An arginine on one helix of the target, a LuxR family transcriptional regulator from unclassified Flavobacteriales, offered the binder both a charged tip for pairing and an aliphatic stem for packing. Variants of a 71-residue, two-helix minibinder were ranked against the surrounding site, each compared with the best design so far, termed the reference. All structures and binding outcomes were computational estimates, and none was measured.

Target sequence: METINILLVDDHTLIREGLKLILKKNKNFKIIGEASNGIEAIRYIDKNADKVHVVMLDITMPELDGFEVAKIVRQNHPEIKILALTMHSEESYITKMIDVGVHGYVLKDSNLEDLSSAIKTILEGKPYYSSDVSAIMINSLMNKDKKKDNSELDNLTDREVEIINLITEGLKSSEIADQLKLSTRTIEVHRRNLMKKLDVKNTAELVSFVLKSKLIS

Starting binder, the initial reference: SLPEEMARLARLFAEAAAELRELQAELADSIARGKGVTRSDLEIQRNLVRHQAGEVRFGERVYAQIARDNQ

Structure prediction before any mutation:
Amino acid sequence: METINILLVDDHTLIREGLKLILKKNKNFKIIGEASNGIEAIRYIDKNADKVHVVMLDITMPELDGFEVAKIVRQNHPEIKILALTMHSEESYITKMIDVGVHGYVLKDSNLEDLSSAIKTILEGKPYYSSDVSAIMINSLMNKDKKKDNSELDNLTDREVEIINLITEGLKSSEIADQLKLSTRTIEVHRRNLMKKLDVKNTAELVSFVLKSKLIS
Amino acid sequence: SLPEEMARLARLFAEAAAELRELQAELADSIARGKGVTRSDLEIQRNLVRHQAGEVRFGERVYAQIARDNQ
């Protein structure tokens, strides 16, 4: 019997510890590594690609998110199987991960007994999607109007513009949060969403993009 | 040992539940305040609550699975 080497990628310690306990029951499964964010995940994979068979990947992580991790792994290590394990049932998240090329997609609040089957199925070269995910995929494909919107400048909300202006004034997330009476965590999510929406990698690129495009009025 | 692993999991579960309460309180405060809080602020906060509630529910499912497996 072959040992199946698994990398767990999730920023929640409870999830990783729980998964280790559940997966331990199958003696063919070996958790060879853990990562709490996308940067750690990529570093581990780059060093250990020949040993990693499956990456169990959460899509909502700080720093480098799961979409980016999946994309990098698919490009650089196509032999590694990716099982997305997440809370998300939102259609846009599911379709985006499938478009990136993840091999399986399972919700965290589904039956944990299915994880062993999911891992084995994707290693056999077959996709695994929970029934909820499958229904969402079918709805998305049948509609075909999943928007490919390239008008990012026209889609910025008033709040997003306000936050961009504060960023270009040099305020850090805690200062923006204080000014807007929101948590720093909420502001950091806004910043991450803006960077993805505008396709920039960091604050310096965001500021440069804004100044060149004259988004501030 | 299993008892030690379960004790660690219980502590992690309690931490996750406390975090959920904090996120719920922030969302409730934002709703009560109303003005100065945008739809996108609330959508972000609701998603944070939803994600954390999923983590708590996952912990509950792990306990249930371990209990079944050790009967």
């Amino acid at each position: 019997m072959e040992t199946i080497n698994i990398l767990l990628v999730d920023d929640h310690t409870l999830i990783r510890e729980g998964l280790k306990l559940i997966l331990k029951k199958n003696k063919n499964f070996k958790i060879i590594g853990e990562a709490s964010n996308g940067i750690e995940a990529i570093r581990y994979i780059d060093k250990n690609a020949d040993k990693v068979h499956v990456v169990m990947l959460d899509i909502t992580m700080p720093e480098l998110d799961g979409f980016e991790v999946a994309k990098i792994v698919r490009q650089n290590h196509p032999e590694i199987k990716i099982l997305a394990l997440t809370m998300h049932s939102e259609e846009s998240y599911i379709t985006k991960m499938i478009d990136v090329g993840v091999h399986g997609y399972v919700l965290k609040d589904s039956n944990l007994e299915d994880l062993s089957s999911a891992i084995k199925t994707i290693l056999e070269g077959k996709p695994y999607y929970s029934s909820d995910v499958s229904a969402i995929m079918i709805n998305s494909l049948m509609n075909k109007d999943k928007k490919k919107d390239n008008s990012e400048l026209d889609n910025l909300t008033d709040r997003e513009v306000e936050i961009i202006n504060l960023i270009t004034e040099g305020l850090k997330s805690s200062e923006i949060a204080d000014q807007l009476k929101l948590s720093t965590r909420t502001i950091e999510v806004h910043r991450r969403n803006l960077m993805k929406k505008l396709d920039v990698k960091n604050t310096a690129e965001l500021v440069s993009f804004v100044l060149k495009s004259k988004l501030i009025s | 040992s299993l008892p030690e692993e379960m004790a660690r999991l219980a502590r992690l579960f309690a931490e996750a539940a406390a975090e959920l309460r904090e996120l719920q309180a922030e969302l409730a405060d934002s709703i009560a305040r109303g003005k100065g809080v945008t739809r996108s602020d609330l959508e972000i906060q609701r998603n944070l609550v939803r994600h954390q509630a999923g983590e708590v529910r996952f912990g509950e499912r792990v306990y249930a699975q371990i209990a079944r497996d050790n009967q």

The replacement V62K was predicted to impair binding and was not kept. Val62, on the binder's second helix, had rested against target Gly18 and Ile22. The lysine variant could not be placed reliably, but a long, charged side chain was probably a poor match for this nonpolar surface.

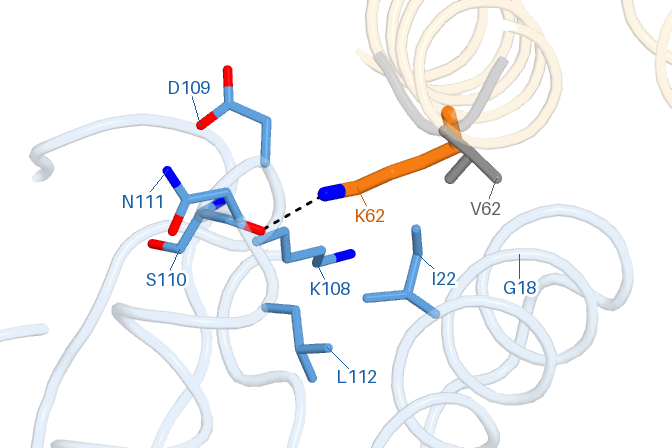
V62K near target Gly18, Ile22 and Leu112, with the old side chain in gray, the new one in orange and target residues in blue. These views use one predicted model apiece and draw its polar contacts as dashes; a bond that most other predictions lack is treated as absent in the text.

Combining L23V with R39K left predicted binding about the same, and the reference stood. On the binder's first helix, valine lay against the target's Arg185 as leucine had, suggesting that a shorter nonpolar group sufficed. Binder position 39 made no consistent contact with either side chain.

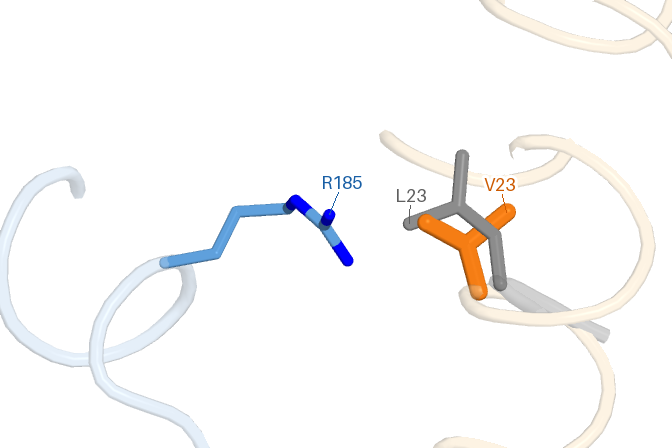
L23V beside target Arg185.

N47H was expected neither to help nor to hurt, and was set aside. Asn47 on the binder's second helix had no regular partner, whereas histidine reached target His88. Binder Glu26 also settled against target Ser183, but the added packing brought no evident advantage.

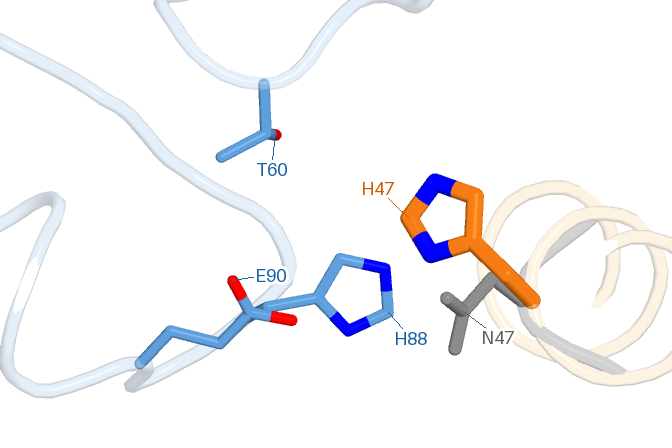
N47H with target Thr60, His88 and Glu90.

The L9M design was predicted to bind much like the reference, which was retained. On the binder's first helix, methionine preserved leucine's contact with target Leu14 and extended to Glu17, consistent with one flexible hydrophobic residue standing in for another. Elsewhere, binder Glu55 gained a salt bridge to target Lys108 but approached the like-charged Asp10.

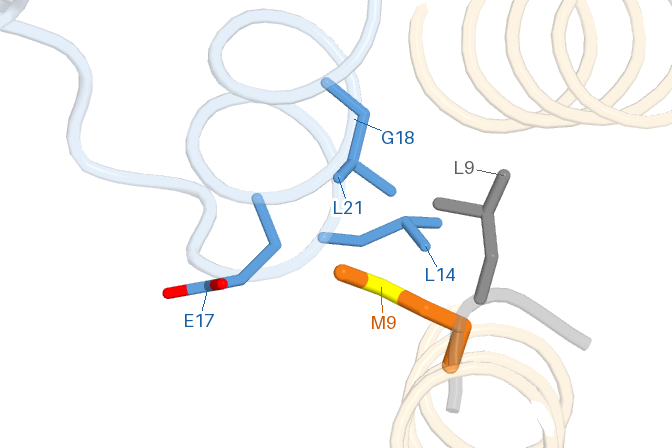
L9M among target Leu14, Glu17, Gly18 and Leu21.

Together, E19D and R33K had little effect on the predicted stability of the complex and were not adopted. The shorter aspartate lost the salt bridge from binder position 19 to target Arg185, suggesting that this pairing was dispensable. Binder Lys33 maintained arginine's hydrogen bond to the backbone of target Lys181.

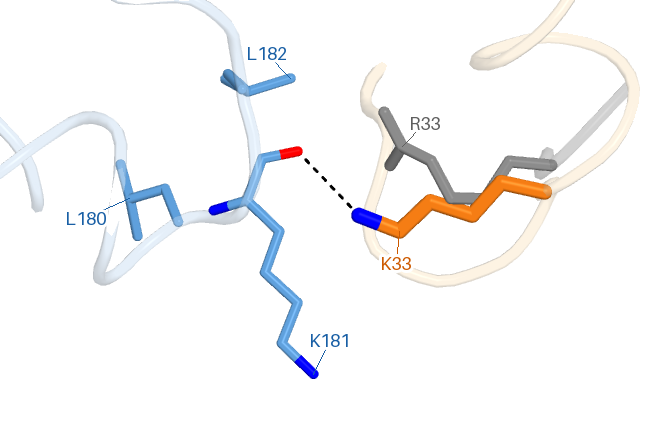
R33K alongside target Leu180, Lys181 and Leu182.

With A53G, expected binding was essentially unchanged, and alanine stayed. Neither residue at this position on the binder's second helix engaged the target consistently. Glycine generally weakens helices, but no such cost was apparent.

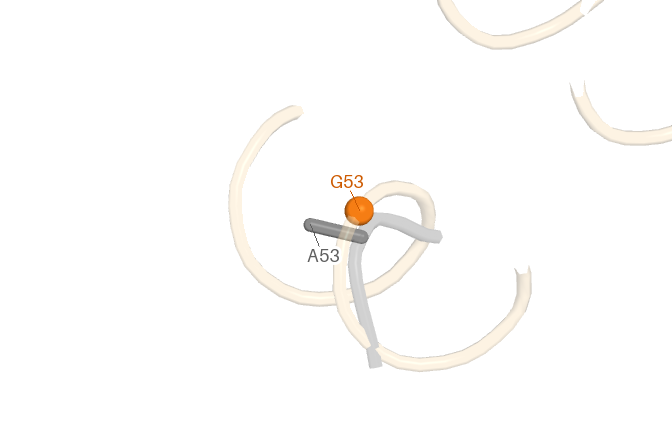
A53G, with no target residue near enough to be drawn.

The pair E19N and R61K was predicted to improve binding and entered the reference. Binder Arg61 had packed against target Asp109 and hydrogen-bonded to its backbone. Lysine preserved both interactions, added a bond to the backbone of target Ser110 and lay against Leu112, perhaps fitting this loop more closely. Binder Asn19 gave up the bridge to target Arg185, while binder Arg68 gained one to target Glu113. Neither replacement was tested alone, so the benefit could not be assigned.

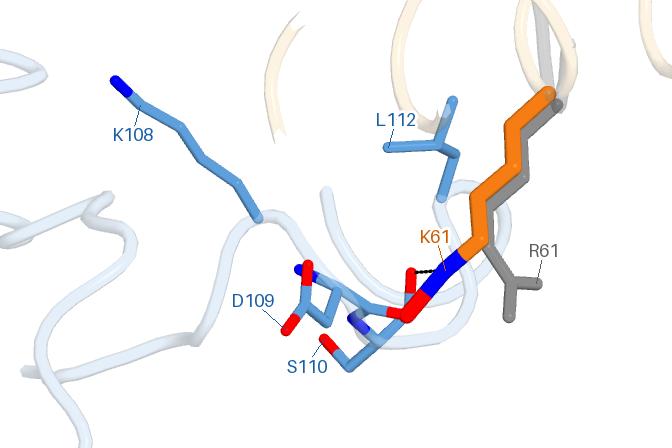
R61K with target Lys108, Asp109, Ser110 and Leu112.

R33V made little difference to predicted binding and was not carried forward. Valine, which has no side-chain donor, lost binder Arg33's packing and hydrogen bond to the backbone at target Lys181. The bond from binder Glu26 to the backbone of target Ser183 also disappeared, so these contacts appeared to contribute little.

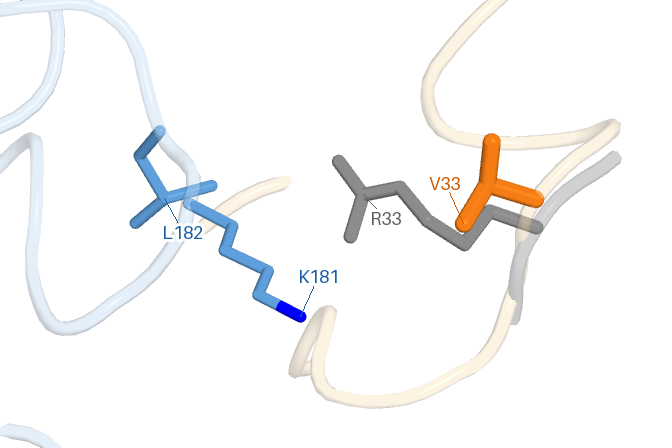
R33V near target Lys181 and Leu182.

A design carrying N47Q and R50E was predicted to destabilize the complex and was dropped. Binder position 47 remained without a regular partner, while charge reversal at position 50 removed a salt bridge to target Glu90. Binder Val62 and Arg68 also lost contact with target Ile22 and Glu113, respectively. Repulsion between the new glutamate and target Glu90 was a plausible cause, although the replacements were not separated.

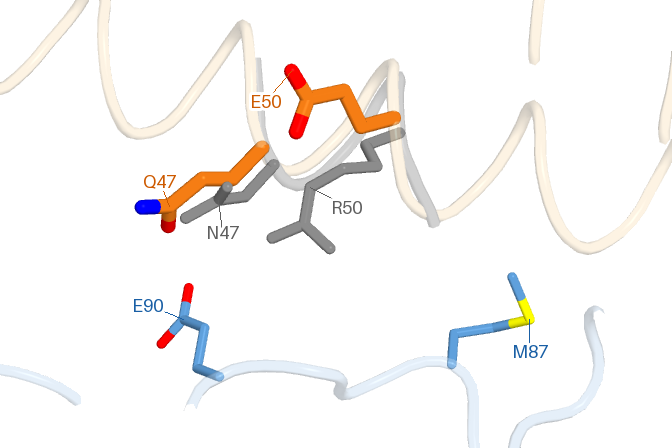
R50E and N47Q with target Met87 and Glu90.

E55I was expected to help, and this design became the reference. Glu55 on the binder's second helix had lain against target His12, Leu14 and Ile15. Isoleucine retained only His12, and the bridge from binder Arg50 to target Glu90 was lost, so the contacts did not explain the gain. Removing a charge from a largely nonpolar patch may have lowered the cost of shedding water.

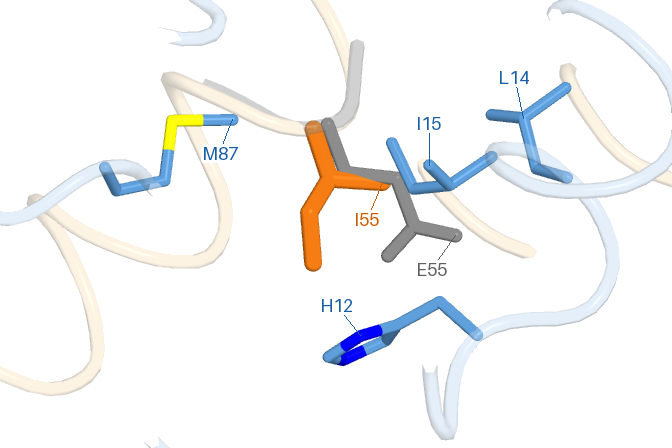
E55I amid target His12, Leu14, Ile15 and Met87.

After Q65F, computed binding remained level with the reference, which kept glutamine. The aromatic ring on the binder's second helix maintained contact with target Ile22 and reached Lys25 and Glu113, while binder Glu26 paired with target Arg185. Losses may have offset these gains, since binder Lys61 no longer bonded to target Ser110 and binder Val62 parted from target Ile22.

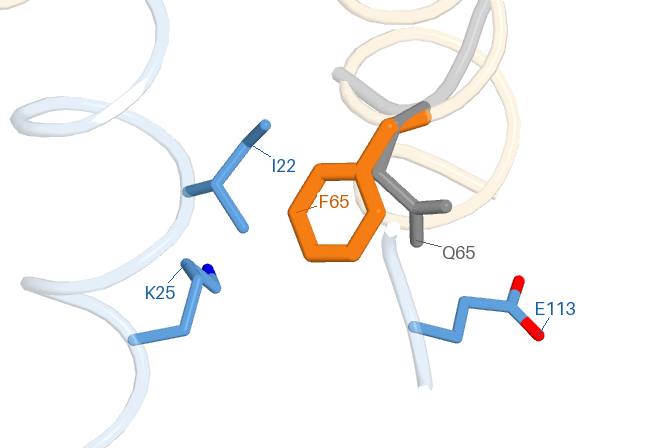
Q65F beside target Ile22, Lys25 and Glu113.

I44V was predicted to be neutral for binding and was not retained. Although a carbon smaller, valine on the binder's second helix covered the same target residues, Thr186, Val189 and His190, which probably explained the tolerance. Binder Glu22 and Glu26 gained contacts with target Arg185, and the latter glutamate lost its bond to the backbone of target Ser183.

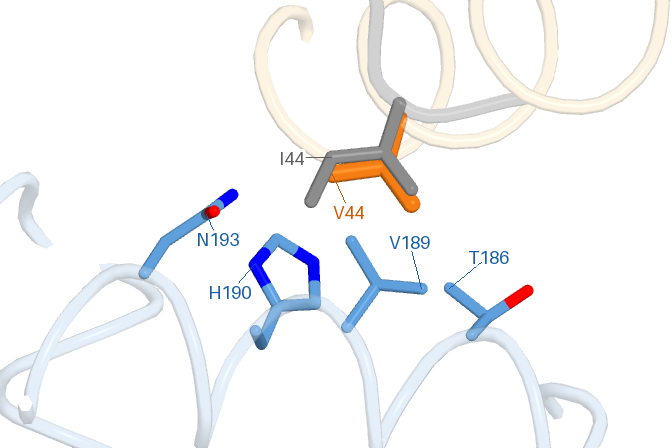
I44V with target Thr186, Val189, His190 and Asn193.

Introducing R8K and L23D on the binder's first helix neither stabilized nor destabilized the modelled complex appreciably, and the reference remained. Lysine conserved the salt bridge to target Glu17 and added packing there. Aspartate exchanged leucine's packing against target Arg185 for a salt bridge, suggesting that this arginine could accept either kind of partner.

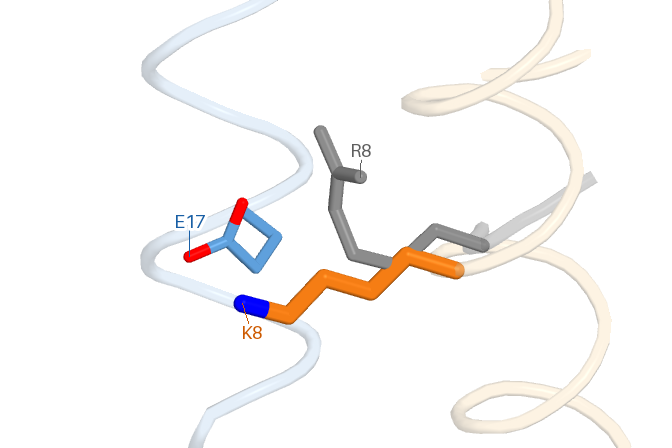
R8K next to target Glu17.

The double replacement L9W and F58W was expected to hurt and was discarded. Binder Trp9 reached beyond target Leu14 to Glu17 and Gly18. Binder Phe58 had fitted against target Ile15, Gly18, Leu19 and Leu112; tryptophan there lost Gly18 and gained Ile22 and Lys108. Salt bridges from binder Arg57 and Arg68 disappeared, as did packing between binder Glu5 and target Leu21, although binder Glu26 paired with target Arg185. The larger rings may have disturbed the seating of the helices, but neither could be blamed individually.

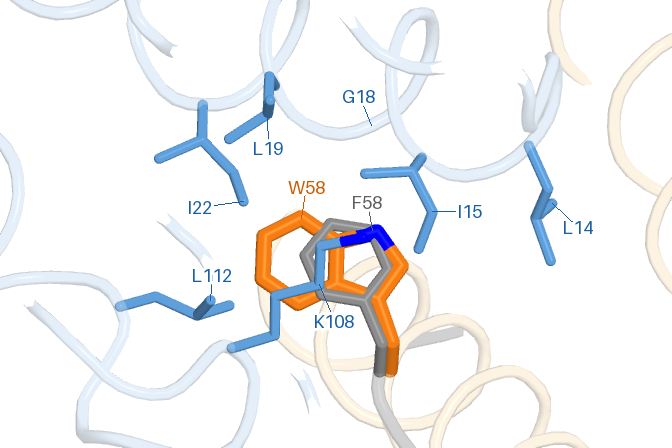
F58W among target Ile15, Gly18, Leu19, Ile22, Lys108 and Leu112.

F13I was predicted to stabilize the complex and was kept. Phe13 on the binder's first helix had only grazed target Leu14, whereas isoleucine packed against it. Binder Ile55 gained contact with target Ile15, and binder Glu26 and Arg50 formed salt bridges to target Arg185 and Glu90, respectively. The smaller, branched side chain may have let both helices settle more closely.

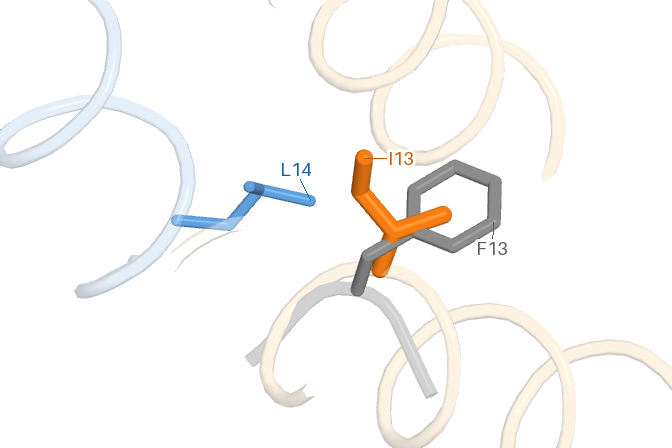
F13I beside target Leu14.

The best design carried F13I, E19N, E55I and R61K. Its interface was modelled with confidence, and its predicted binding ranked far above that of the starting binder.

Final sequence: SLPEEMARLARLIAEAAANLRELQAELADSIARGKGVTRSDLEIQRNLVRHQAGIVRFGEKVYAQIARDNQ

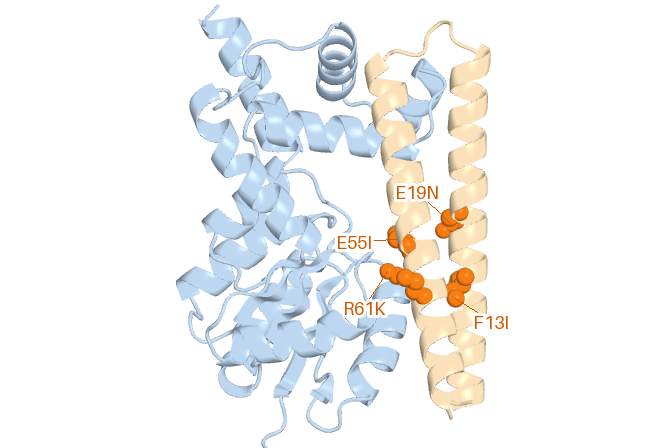
The final complex, with the target in pale blue, the binder in pale orange and side chains that differ from the start as orange spheres.

Overall, the predictions favored moderately sized hydrophobic side chains along the target helix spanning Leu14 to Ile22, supplied by binder Leu9, Leu12, Ile13, Ile55, Phe58 and Val62. Nearby, binder Lys61, favored in combination with Asn19, donated hydrogen bonds to the target backbone from Lys108 to Ser110. Around target Arg185 and Arg159, the binder presented aliphatic residues at positions 44 and 48 and acidic ones at 26 and 41, although of these only position 44 was varied. Binder positions 23, 33 and 65 tolerated quite different chemistries, and extra contacts alone did not ensure a gain. The predictions disfavored lysine at binder position 62, glutamate at 55, paired tryptophans at 9 and 58, and glutamate at 50 combined with glutamine at 47.